# Reading a minibinder's interface with RadC

The starting design is a helical minibinder of 72 residues. Its target is the DNA repair protein RadC from Bacteroidota, possibly just one domain of it.

Target sequence: MKPREKFVSCGPESLSDQELLAILIGSGTAGLSAHQIAAGLLDYTSGSLARIAAMSPGELCSVKGIGQATAIEIGACFEIARRAARETNESPVIRTAQDVFTALEPEMRHLDHEEFWVLHLAPSGKILMRQRVSQGGFSAAAIDQRMIFRRAYALGSEAIILCHNHPSGSLSVSPQDIRATQEIHSACRLLGFRLADHVIFVPGGYISLAERGLL

Starting binder: MKAFEDLDPEEIRRAEIILKQLSFELLEEEDPSLFTEFVRFSSELRQKKLSRSELLYELISAAIELLRRAAQ

A model of the two together, with the target as the first chain:
Amino acid sequence: MKPREKFVSCGPESLSDQELLAILIGSGTAGLSAHQIAAGLLDYTSGSLARIAAMSPGELCSVKGIGQATAIEIGACFEIARRAARETNESPVIRTAQDVFTALEPEMRHLDHEEFWVLHLAPSGKILMRQRVSQGGFSAAAIDQRMIFRRAYALGSEAIILCHNHPSGSLSVSPQDIRATQEIHSACRLLGFRLADHVIFVPGGYISLAERGLL
Amino acid sequence: MKAFEDLDPEEIRRAEIILKQLSFELLEEEDPSLFTEFVRFSSELRQKKLSRSELLYELISAAIELLRRAAQ
């Protein structure tokens, strides 16, 4: 099966390093197939993808069948991968309610209306996603919990944090807020997600329901 | 499941696995009211002072009934 066909039929994890590189190389030369060029590149680097990633375009051109255009394409692929990896490593780690405030306050400070957001966390506490759930505030009648939990399942979230703002500056936690939080907490327990906190943002500050013993 | 007797730790673990599976089945149902109804029932039930075994029995029974209703 050709590498592109195998990618579609069996998934990318089924391909060897040589097959993946052959896809990137695309067309071979008159004397070498893309598969053969990929083999030569792996041989040059003793099978190490990390060594390939570190090669300059000039070094890549040392490999038979790799010209300047192909070398640039390979180099660009690994640079995109490095940038994607840096984004993951620079995600804030949430350990406290203050961390939640720091992470979301820039987005909350300018709102003149209520919004409801959910932070999805990895086991490490890194933010996987900042999900805006409602532009109409935190209301049990308006919240579709399925959107929260289907997203949590797709992301592999270990925990979630509920976040909403009071543009008025009110530091009150209403009985309705408590009840809606309890319902979401029940869904977390049913589905195996941890509800780490519910943080209410006001201008210049926040309330954490976890710190208040209200979870 | 023995609703009226304390379950041993292994039985509790099995019941929790079953409940989680049923909860995900409800989450995936086309009718959004089924999952919403189940979560609200769960929240209300947790306000009562039920044993762990009683809670699991009631939740599993409710999930099964909701899924049967969805299958009609």

Every structure and outcome here is computed from modelled complexes, and none is measured.

The binder lays two helices against a mostly helical patch of the target. From helix 1, L19 and S23 contact target L190, K20 contacts L191, and F24 lies against Y153, L191 and F193. Binder L27, E29, P32 and F35 gather around target R146. Farther along helix 2, V39, R40 and S43 meet target E183, F38 and S42 meet L190, and R46 reaches R189.

Each mutant is made from and compared with the reference, the best design so far.

## 1. L27Y

Binder L27 packs against target R146, F149, R150 and L191, with a backbone hydrogen bond to R150. What does tyrosine do here?

Result: The mutant is predicted to bind worse and is set aside. Y27 contacts target R146, F149, Y153 and L191 and hydrogen-bonds to the R150 backbone. Binder F35 trades R146 and F149 for A187, and binder S43 leaves E183. The rigid ring may disturb the neighboring packing.

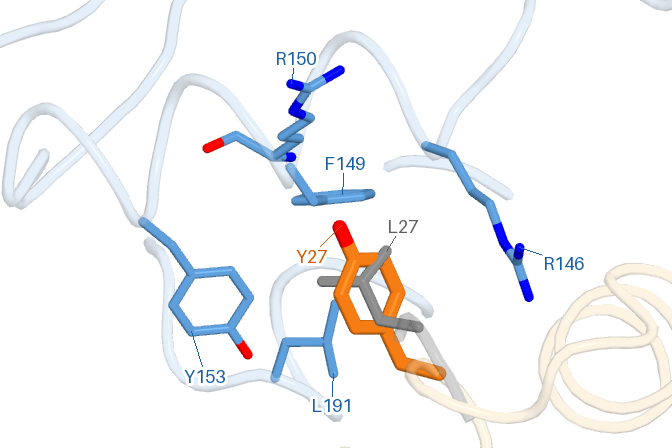
L27Y with target R146, F149, R150, Y153 and L191, showing the old side chain in gray, the new one in orange and target residues in blue. Each close-up shows one of several predicted models, with close polar atoms joined by dashes; a bond that most other predictions lack is treated as absent in the text.

## 2. V39A

Binder V39 rests on target E183 and A187. How does the smaller alanine fare?

Result: It ranks lower, so valine stays. A39 touches only A187, and binder F35 moves from R146 to A187. Binder E30 and S43 gain backbone hydrogen bonds to target R146 and S186, but these apparently cannot replace the packing of valine's methyl groups.

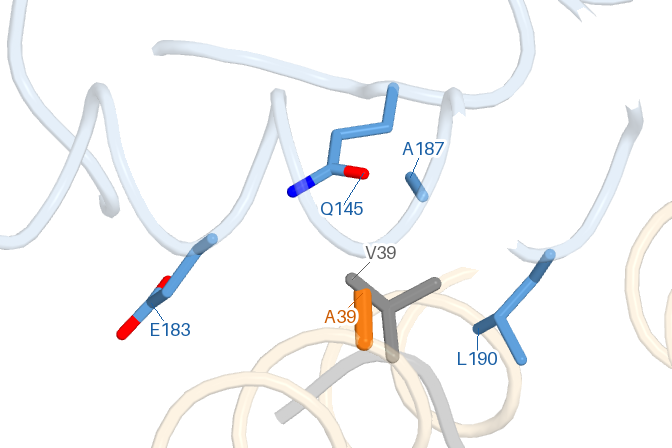
V39A with target Q145, E183, A187 and L190.

## 3. S42D

Binder S42 sits against target L190. What follows when it becomes aspartate?

Result: Predicted affinity decreases sharply, and the edit is dropped. The pose shifts, leaving D42 without a stable partner. Binder F35 loses R146 and F149, and S43 loses E183. Burying a charge against leucine is probably too costly.

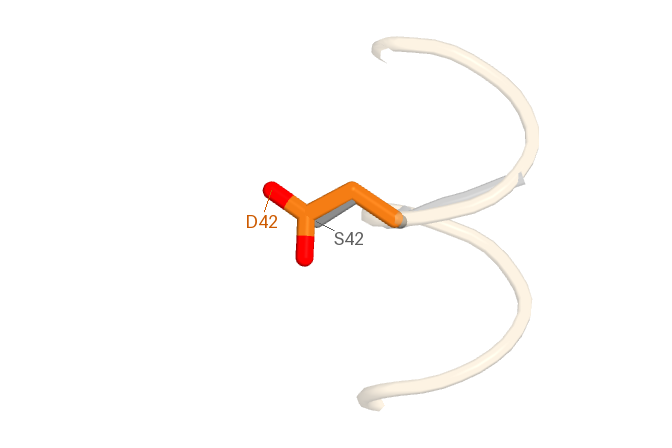
S42D, with the old binder overlaid on the new pose and no target residue near enough to draw.

## 4. E28D

Binder E28 only grazes target R150. Does a shorter acidic side chain matter?

Result: The mutant is predicted to bind better and becomes the reference. D28 still only grazes R150, so the contacts do not explain the gain.

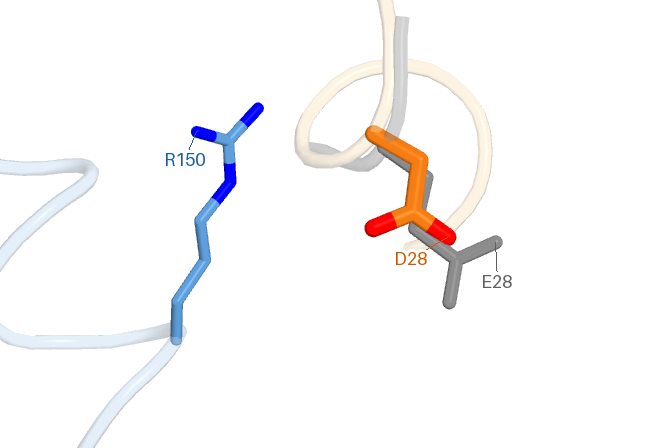
E28D with target R150.

## 5. S23Y

Binder S23, in helix 1, contacts target L190. What is the effect of tyrosine?

Result: This mutant ranks far lower and is discarded. It cannot be placed on the target with confidence, so its contacts are unknown. A large ring plausibly lacks room where serine fits.

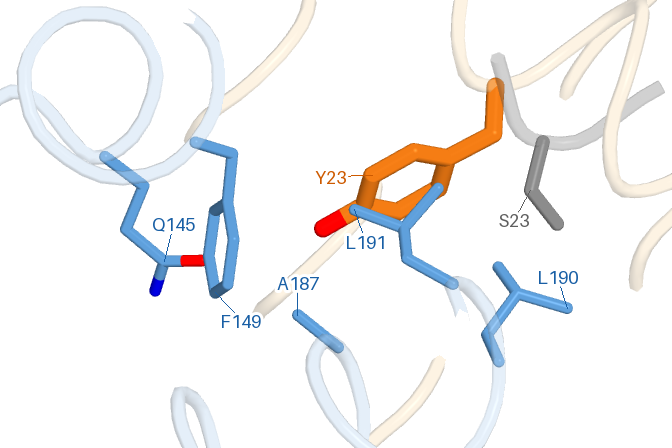
S23Y with target Q145, F149, A187, L190 and L191.

## 6. S42A

Binder S42 lies against target L190. What happens when alanine removes its hydroxyl?

Result: Predicted binding is about the same, and serine stays. A42 keeps the L190 contact. Taken with S42D, this suggests that the hydroxyl is dispensable and that a small, uncharged residue suits the spot.

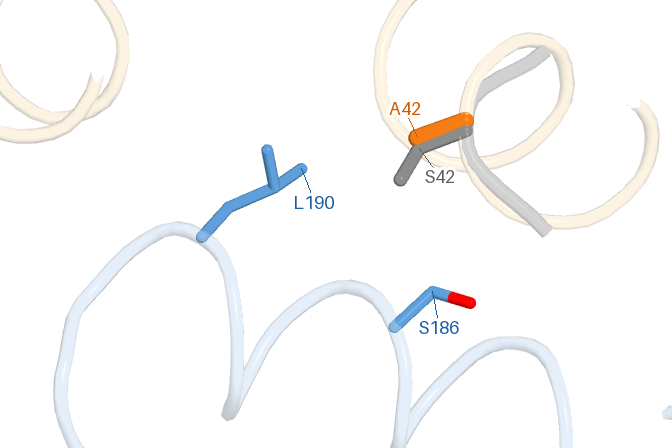
S42A with target S186 and L190.

## 7. R46F

Binder R46 packs against target R189, bringing two positive charges close together. How does phenylalanine compare?

Result: Predicted affinity increases, and the new reference carries E28D/R46F. F46 lies against target S186, R189 and L190, while binder S43 gains a hydrogen bond to S186. Relief of repulsion and broader packing may both contribute, but this mutant cannot separate them.

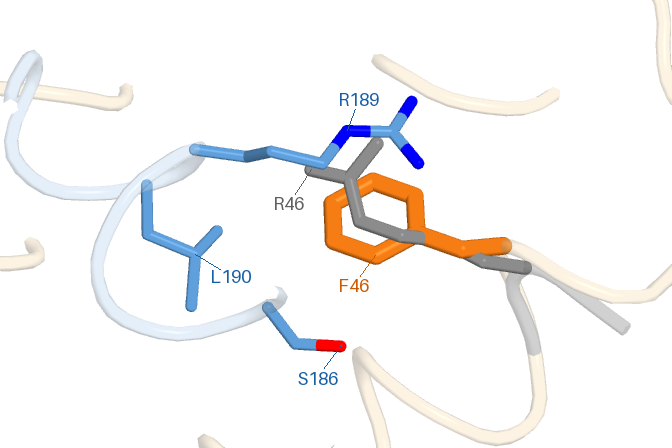
R46F with target S186, R189 and L190.

## 8. L27M

In the current reference, binder L27 contacts target R146, F149 and R150, with a backbone hydrogen bond to R150. What does methionine change?

Result: The ranking hardly moves, so leucine remains. M27 keeps R146 and F149 but loses R150, and binder F35 loses F149. A flexible nonpolar chain seems easier to accommodate here than tyrosine's ring.

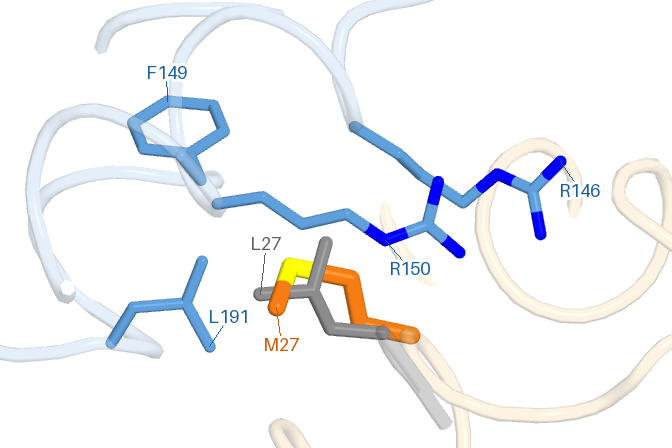
L27M with target R146, F149, R150 and L191.

## 9. E29I

Binder E29, in a loop, makes a backbone hydrogen bond with target R146. How does isoleucine perform?

Result: The edit is expected neither to help nor to hurt, and is not kept. I29 retains the bond, and binder E30 adds another backbone hydrogen bond to R146. This contact probably has little need of a particular side chain.

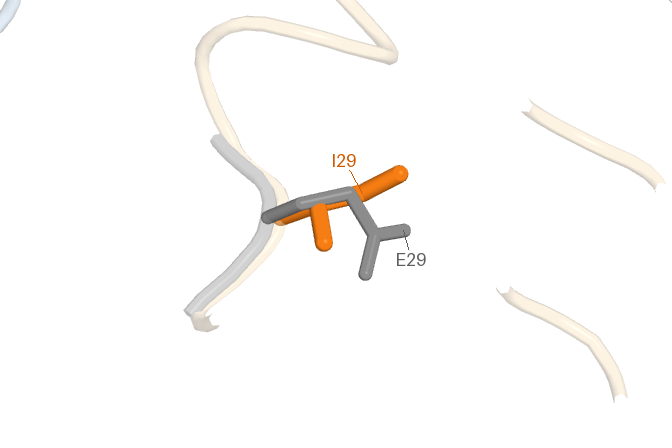
E29I, with no target residue near enough to draw.

## 10. S23Y

Binder S23 still touches target L190. How does tyrosine fare now that the reference includes R46F?

Result: The mutant is again predicted to bind far worse and is dropped. No reliable pose emerges on this background either, which fits the idea that space at position 23 is tight.

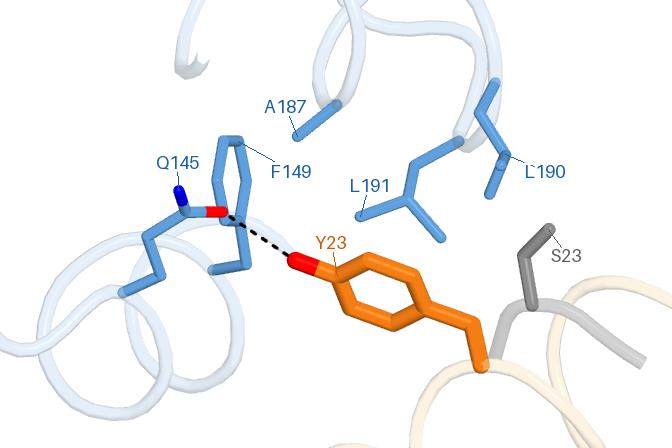
S23Y with target Q145, F149, A187, L190 and L191.

## 11. R40Q

Binder R40 forms a salt bridge with target E183. What comes of a neutral glutamine?

Result: Predicted affinity is essentially unchanged, and arginine stays. Q40 just brushes E183. The salt bridge seems to add little, as is common when water competes for both charges.

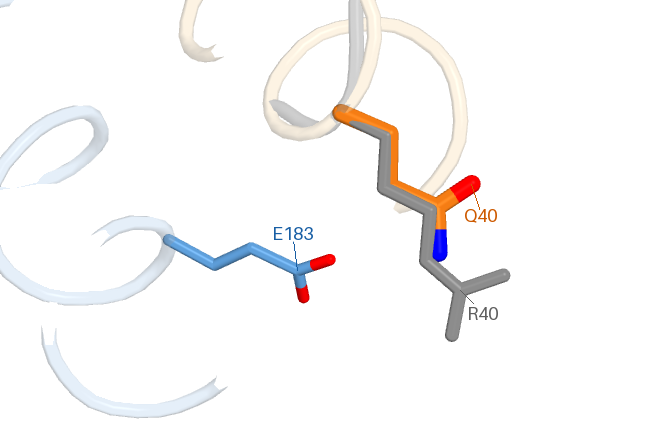
R40Q with target E183.

## 12. E25A

Binder E25, in helix 1, has no lasting contact with the target. What does alanine do?

Result: It ranks level with the reference and is not adopted. A25 also lacks a steady partner, so this position probably lies outside the interface.

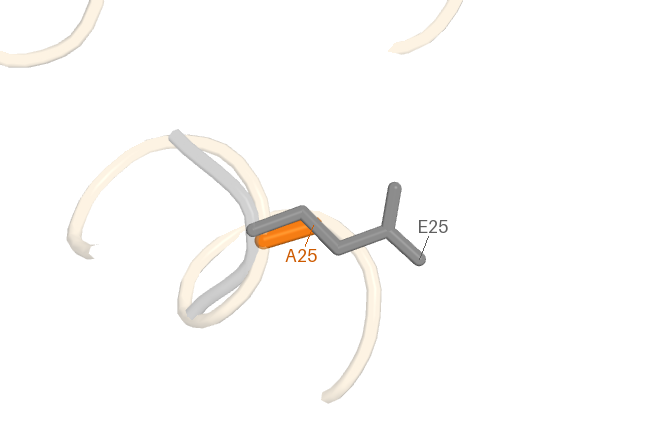
E25A, with no target residue near enough to draw.

## 13. V39S

Binder V39 packs against target E183 and A187. What if it becomes a small, polar serine?

Result: The edit is expected to hurt, and valine is retained. S39 hydrogen-bonds to target Q145 and makes backbone-mediated bonds with E183 and S186. Binder L27 gains L191, and D28 and E29 gain backbone hydrogen bonds to R150. However, binder F24 loses F193, F35 loses R146, and S43 loses its bond to S186. As with alanine, new hydrogen bonds do not appear to repay the lost nonpolar packing.

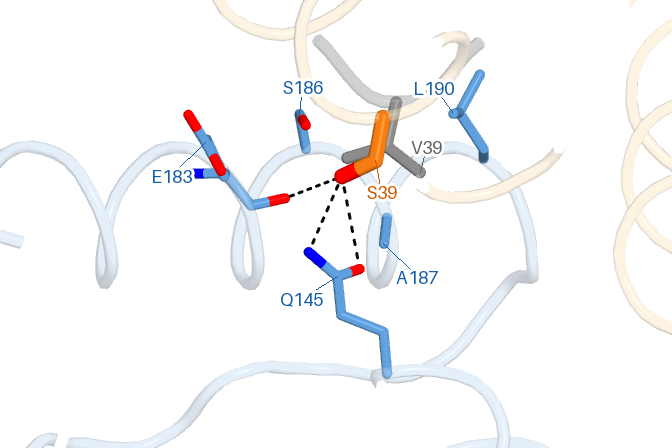
V39S with target Q145, E183, S186, A187 and L190.

## 14. E30P

Binder E30, in the loop, makes only glancing contact with target R146. What is the effect of proline?

Result: Predicted binding holds steady, and the reference stands. P30 touches R146 just as lightly. The loop apparently tolerates both the lost charge and a stiffer backbone.

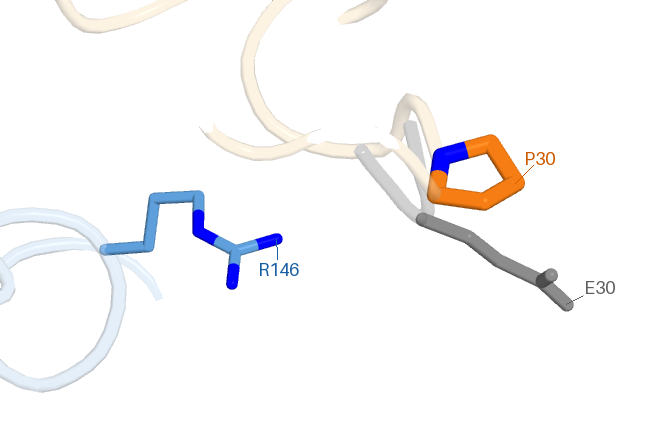
E30P with target R146.

## 15. V39F

Binder V39 sits on target E183 and A187. How does the larger phenylalanine fare?

Result: Predicted affinity decreases steeply, and the edit is not kept. F39 contacts target Q145 and F149 as well as E183 and A187, so lost contacts do not explain the drop. The ring may crowd a space that valine fills and that alanine and serine underfill.

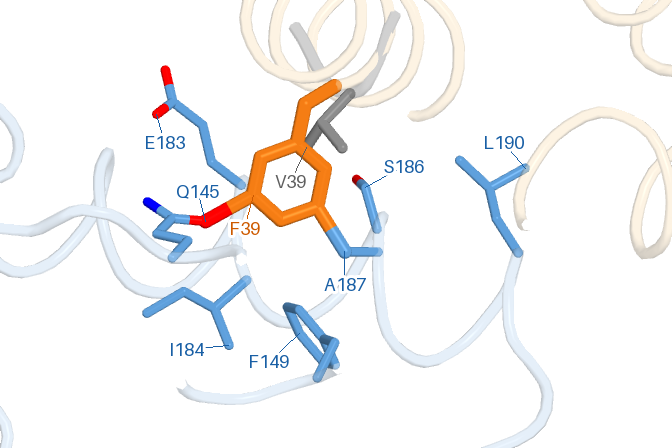
V39F with target Q145, F149, E183, I184, S186, A187 and L190.

## The final design

The best design is E28D/R46F. It ranks higher than the start, and its interface is predicted with confidence.

Final binder: MKAFEDLDPEEIRRAEIILKQLSFELLDEEDPSLFTEFVRFSSELFQKKLSRSELLYELISAAIELLRRAAQ

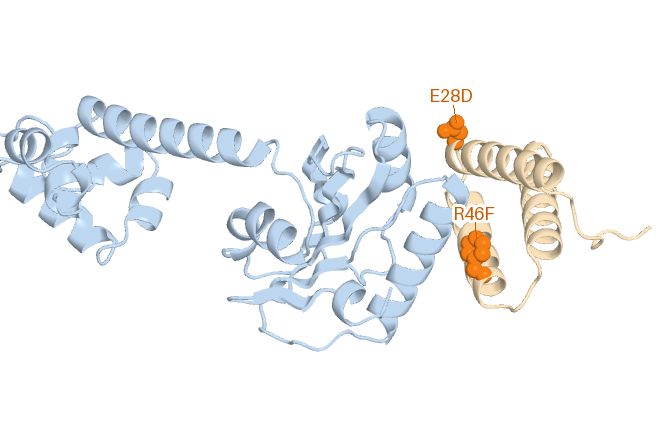
The whole final complex, with the target in pale blue, the binder in pale orange and the side chains that differ from the start as orange spheres.

## What this target wants

The predictions favor nonpolar coverage of target F149, A187, L190 and L191, with side chains of closely matched size. Binder L19, F24, F35 and F38 supply much of this coverage, though none was edited. Position 39 does best with valine, position 27 accepts leucine or methionine, and position 42 accepts serine or alanine. Position 23 favors serine over tyrosine, the only alternative tried.

Near target R189, the predictions prefer phenylalanine to arginine at binder position 46. Binder R52 also lies near R189 in the final model, a like-charge pairing that remains untested. Aspartate is favored over glutamate at 28 for unclear reasons, while positions 25, 29, 30 and 40 tolerate the edits tried.

The predictions argue against aromatic rings at binder positions 23, 27 and 39, a negative charge at 42 against target L190, and giving up valine's packing at 39 for extra hydrogen bonds.